The target is protein MG115 from Mycoplasma genitalium.

Target sequence: MFANLIAEKLQKLQLSVATAESVTGGLLAHCLTSIDGASNYFNGGVIAYNNQVKINLLNVQSSTIANHGAVSSFCAREMAVGVKQKFQADVGIACSGIAGSKAVENKAIGLLFFCIIIGNKAYDFEFEMNQNNRKDNIELFTNKILESFHYLLTKLA

Starting nanobody, numbered sequentially along the chain: EVQLVESGGGLVQPGGSLRLSCAASGFDIESGFGIGWVRRAPGKGEELVAYIIPVLDETDYADSVKGRFTISADISKNTAYLQMNSLRVEDTAVYYCAKRSDPYRGDFGHWGQGTLVTVSS

Every structure and every effect on binding described here comes from computation, not from an experiment.

## Step 1: V55F

V55F, in CDR2, decreases predicted affinity relative to the starting design and is dropped. Neither version can be placed reliably on the target, so there are no trustworthy contacts to explain the difference.

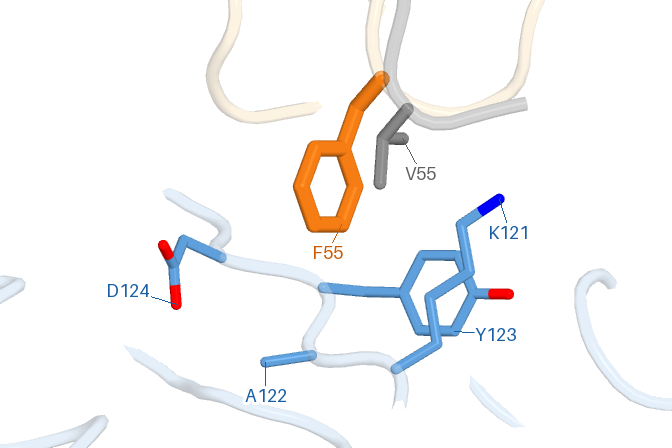
V55F with target Lys121, Ala122, Tyr123 and Asp124, showing the old side chain in gray, the new one in orange and target residues in blue. Throughout, dashed lines are the polar contacts of just the one model drawn; the text follows the consensus of the predictions, so the two can differ.

## Step 2: V55Y

Predicted affinity also decreases with V55Y, and the starting design stays. Tyrosine adds a hydroxyl to the ring just tried, but the binding mode is still uncertain and offers no structural explanation.

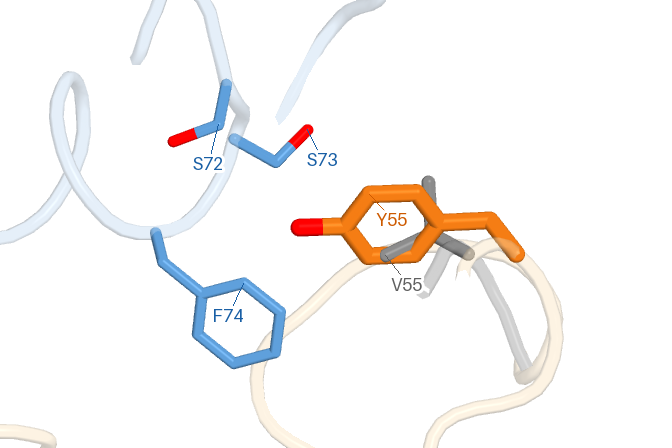
V55Y with target Ser72, Ser73 and Phe74, the old binder overlaid on the new pose.

## Step 3: V55M

With V55M, predicted affinity increases sharply, making this the best design so far. The nanobody now has a well-defined position: the backbone of Met55 hydrogen-bonds to target Lys121, and its side chain lies against Tyr123 and Phe125 on a target strand.

Methionine is longer than valine and more flexible than phenylalanine or tyrosine. It probably reaches this aromatic patch and adapts to its shape in a way the others cannot.

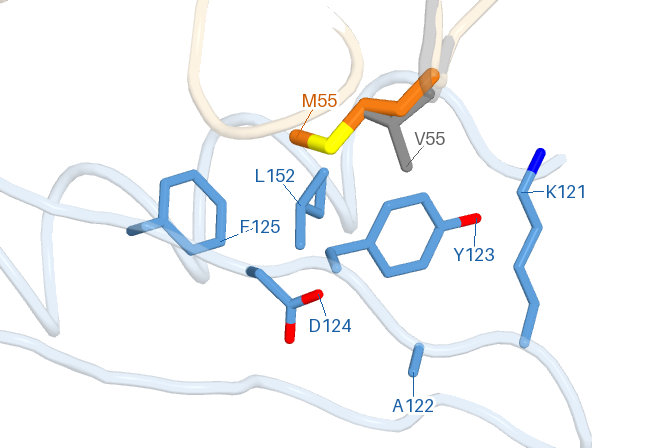
V55M with target Lys121, Tyr123, Phe125 and Leu152.

## Step 4: Y104R

Y104R, in CDR3, brings a large decrease in predicted affinity, so Tyr104 stays. The tyrosine rests against target Phe2, Glu147 and Tyr151, and hydrogen-bonds to His150 and the backbone of Tyr151.

With arginine, the nanobody has no reliable placement. A positive charge might seem to suit target Glu147, but this helical surface appears to need the ring and its hydroxyl more.

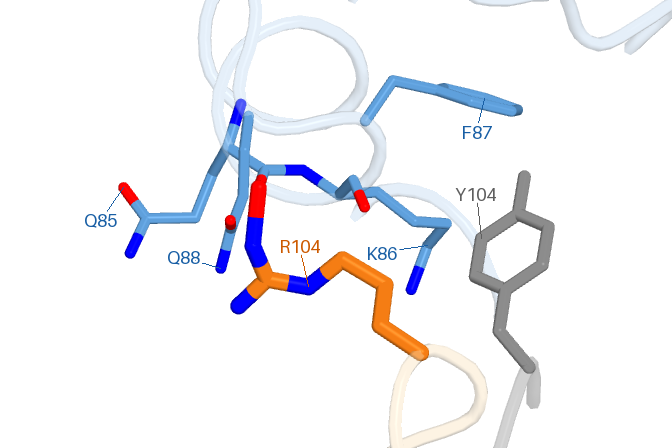
Y104R with target Gln85, Lys86, Phe87 and Gln88, the old binder overlaid on the new pose.

## Step 5: S101T

S101T, also in CDR3, leaves predicted affinity essentially unchanged and is not carried forward. Serine and threonine both touch target Phe127 and hydrogen-bond to target Lys144 through their backbone, so the extra methyl group adds no new partner here.

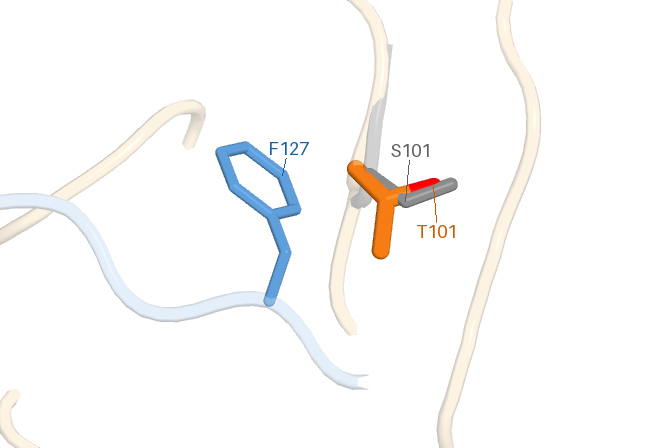
S101T with target Phe127.

## Step 6: K99R

At the start of CDR3, K99R decreases predicted affinity steeply and is discarded. Lys99 hydrogen-bonds to the backbone of target Glu126, whereas Arg99 only grazes target Asp124.

The nanobody also shifts. Despite some new contacts, it loses those of Ser31 with target Asp124 and Phe33 with target Phe127, along with the backbone-to-backbone hydrogen bond between Gly32 and target Asp124. The charge is conserved, so arginine's bulkier tip is the likely problem.

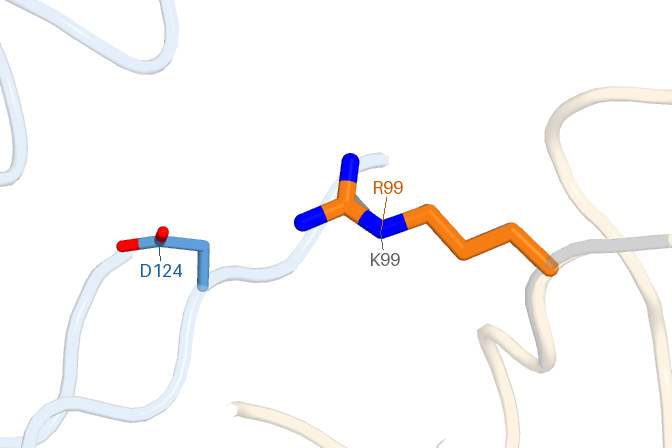
K99R with target Asp124, the old binder overlaid on the new pose.

## Step 7: L56V

A slight increase in predicted affinity follows L56V in CDR2, which joins V55M in the best design so far. Leu56 contacts target Tyr123, Tyr151 and Leu152, while Val56 keeps Tyr151 and trades the others for Lys155. A compact side chain may sit more comfortably against the helix, though the contacts do not clearly explain the gain.

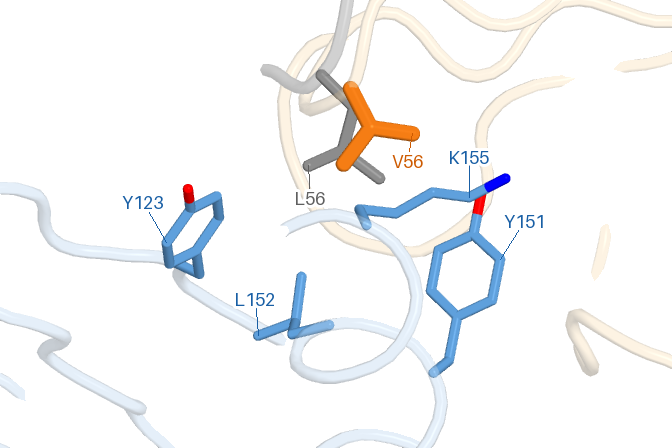
L56V with target Tyr123, Tyr151, Leu152 and Lys155.

## Step 8: F33L

F33L, in CDR1, greatly decreases predicted affinity, and Phe33 is retained. Its ring spans the target's strand (Phe125, Phe127) and helix (Ser148, Tyr151), whereas leucine reaches only Phe125 and Tyr151.

Binder Gly32 also loses its hydrogen bond to target Asp124, and Met55 comes off target Phe125. New contacts, including a salt bridge from Asp102 to target Lys144, do not compensate. Leucine is hydrophobic too, but probably too small to fill this space.

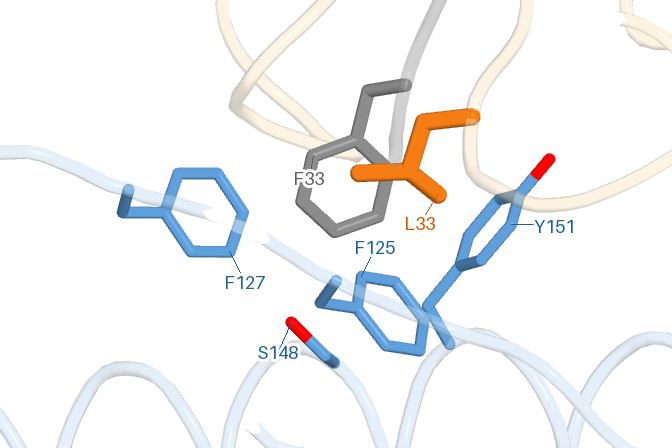
F33L with target Phe125, Phe127, Ser148 and Tyr151.

## Step 9: D102R

Reversing a CDR3 charge with D102R decreases predicted affinity by a wide margin, so the mutation is dropped. Asp102 sits near target Glu147, another negative charge, which makes the swap attractive on paper.

Yet the arginine variant has no dependable binding mode. Aspartate may support the loop's shape, or arginine may be too large, but the contacts do not settle it.

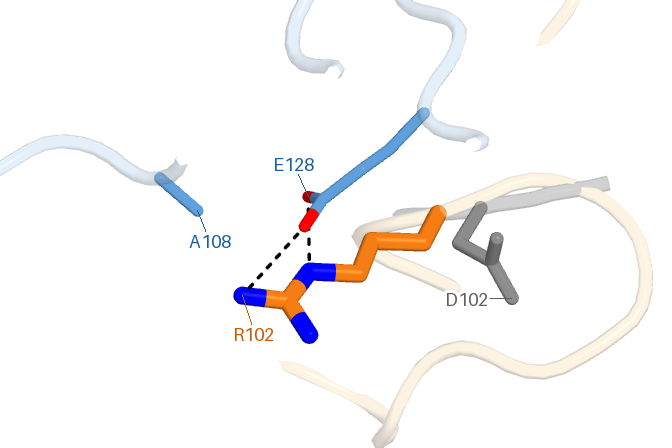
D102R with target Ala108 and Glu128, the old binder overlaid on the new pose.

## Step 10: V56Y

Back in CDR2, V56Y causes a large decrease in predicted affinity, and valine stays. Val56 fits against target Tyr151 and Lys155, while the tyrosine variant cannot be positioned with confidence. Since leucine is tolerated and valine does slightly better, room here is probably limited.

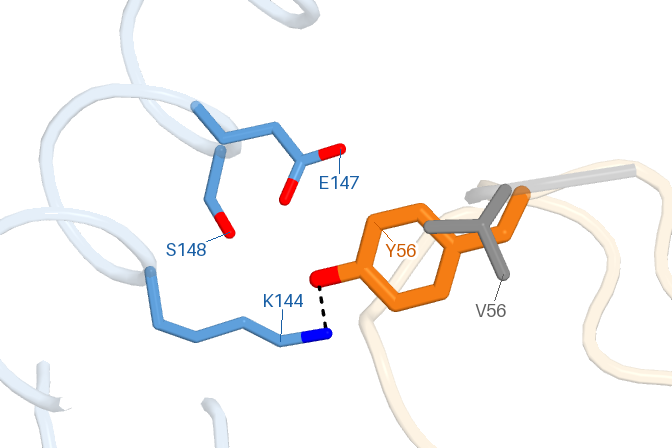
V56Y with target Lys144, Glu147 and Ser148, the old binder overlaid on the new pose.

## Step 11: S101W

Predicted affinity decreases with S101W, which is not kept. Trp101 lies across target Glu126, Phe127 and Glu128, but lacks serine's backbone hydrogen bond to target Lys144.

Binder Lys99 exchanges its bond to the backbone of target Glu126 for a salt bridge with that residue, Tyr104 loses its bond to the backbone of target Tyr151, and Phe33 leaves target Phe127. The large ring seems to gain surface at its neighbours' expense.

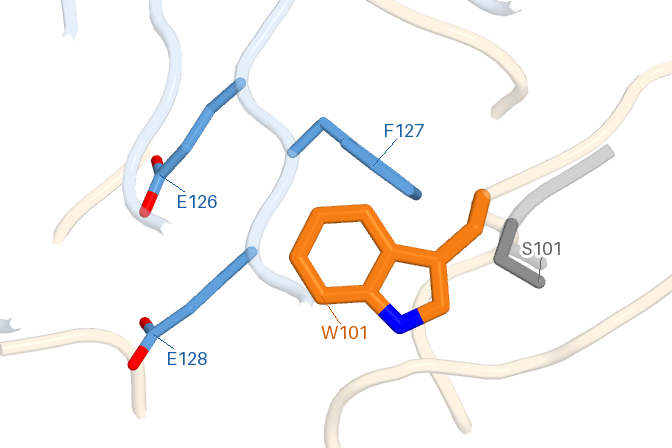
S101W with target Glu126, Phe127 and Glu128.

## Step 12: S101T

Tried again with Val56 in place, S101T slightly increases predicted affinity and enters the best design so far. In this background Ser101 still bonds to target Lys144 but no longer touches Phe127. Threonine keeps the bond and restores that contact, and Met55 regains its backbone hydrogen bond to target Lys121, which had also lapsed.

This may explain the contrast with step 5, where serine already reaches target Phe127 and the methyl group has little to add.

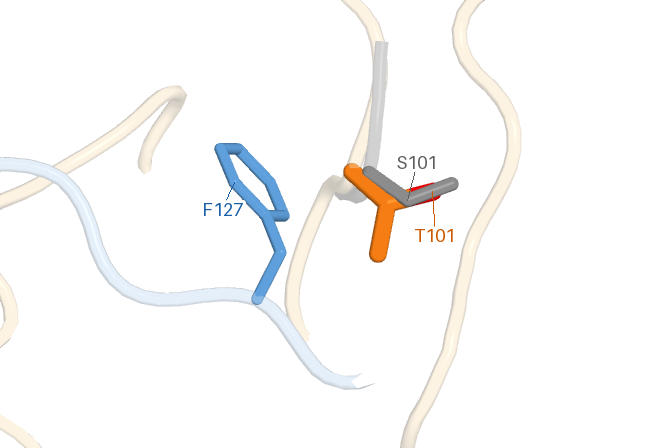
S101T with target Phe127.

## Step 13: I53R

I53R, in CDR2, sharply decreases predicted affinity and is set aside. Ile53 only brushes target Tyr151, yet with arginine the nanobody's placement becomes uncertain. So light a contact hardly explains the loss. Isoleucine may support the neighbouring loops, or a long, charged side chain may not fit beside the hydrophobic patch.

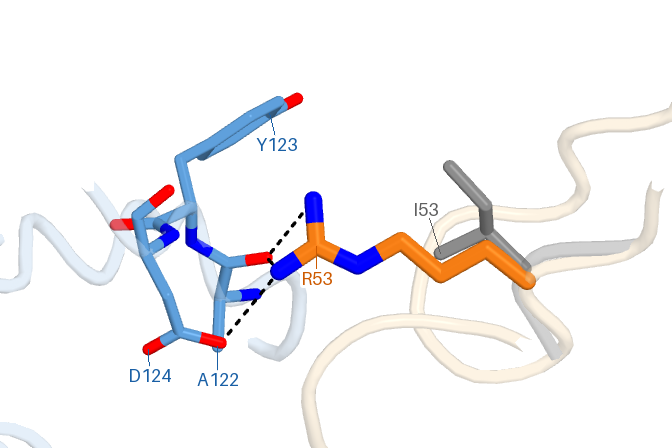
I53R with target Ala122, Tyr123 and Asp124, the old binder overlaid on the new pose.

## Step 14: P103F

With P103F in CDR3, predicted affinity increases, and the mutation is kept. Pro103 touches only the target helix, at Glu147 and Tyr151. Phe103 contacts Ser148 and Tyr151 there and reaches across to Phe125 on the strand.

Binder Phe33 gives up target Phe127, Ser148 and Tyr151, keeps Phe125 and picks up Lys144. The new ring appears to take over the job of bridging strand and helix, perhaps filling the space more completely.

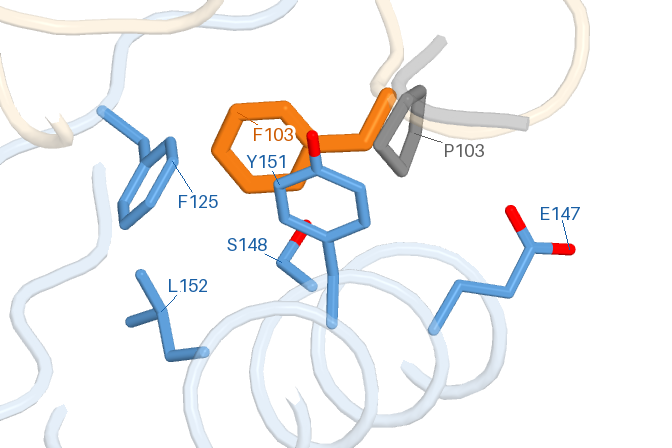
P103F with target Phe125, Glu147, Ser148, Tyr151 and Leu152.

## What this target wants

The best design overall is V55M+L56V+S101T+P103F, with far higher predicted affinity than the start and a confidently modelled interface.

Final sequence: EVQLVESGGGLVQPGGSLRLSCAASGFDIESGFGIGWVRRAPGKGEELVAYIIPMVDETDYADSVKGRFTISADISKNTAYLQMNSLRVEDTAVYYCAKRTDFYRGDFGHWGQGTLVTVSS

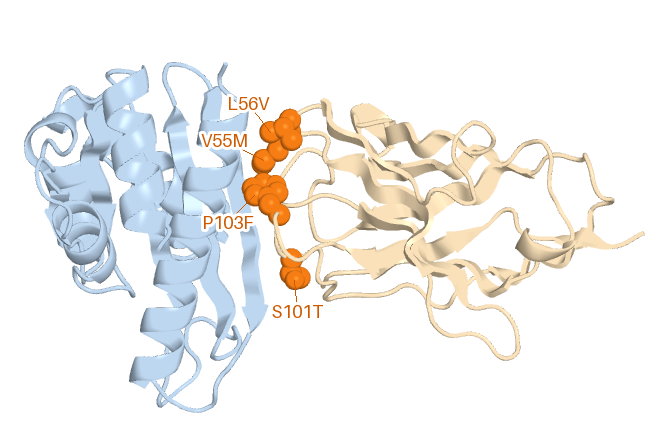
The final complex, with the target in pale blue, the binder in pale orange and side chains that differ from the start as orange spheres.

The predictions favor a binder that covers the aromatic surface formed by target Tyr123, Phe125 and Phe127 on the strand and Tyr151 on the helix. On the binder, that means a flexible methionine at 55 and aromatic rings at 33, 103 and 104. Compact side chains suit 56 and 101, where valine gives a slight edge and threonine does so in only one of the backgrounds tried.

Polar contacts border this patch in the final model. Binder Gly32 pairs with the backbone of target Asp124, and Lys99 forms a salt bridge with target Glu126. Binder Glu58, never varied, hydrogen-bonds to target Tyr151 and forms a salt bridge with Lys155.

The predictions argue against aromatic rings at binder positions 55, 56 and 101, and against shrinking Phe33 to leucine. They also disfavor arginine at 53, 99, 102 and 104, even where it preserves a charge or seems to complement an acidic target residue.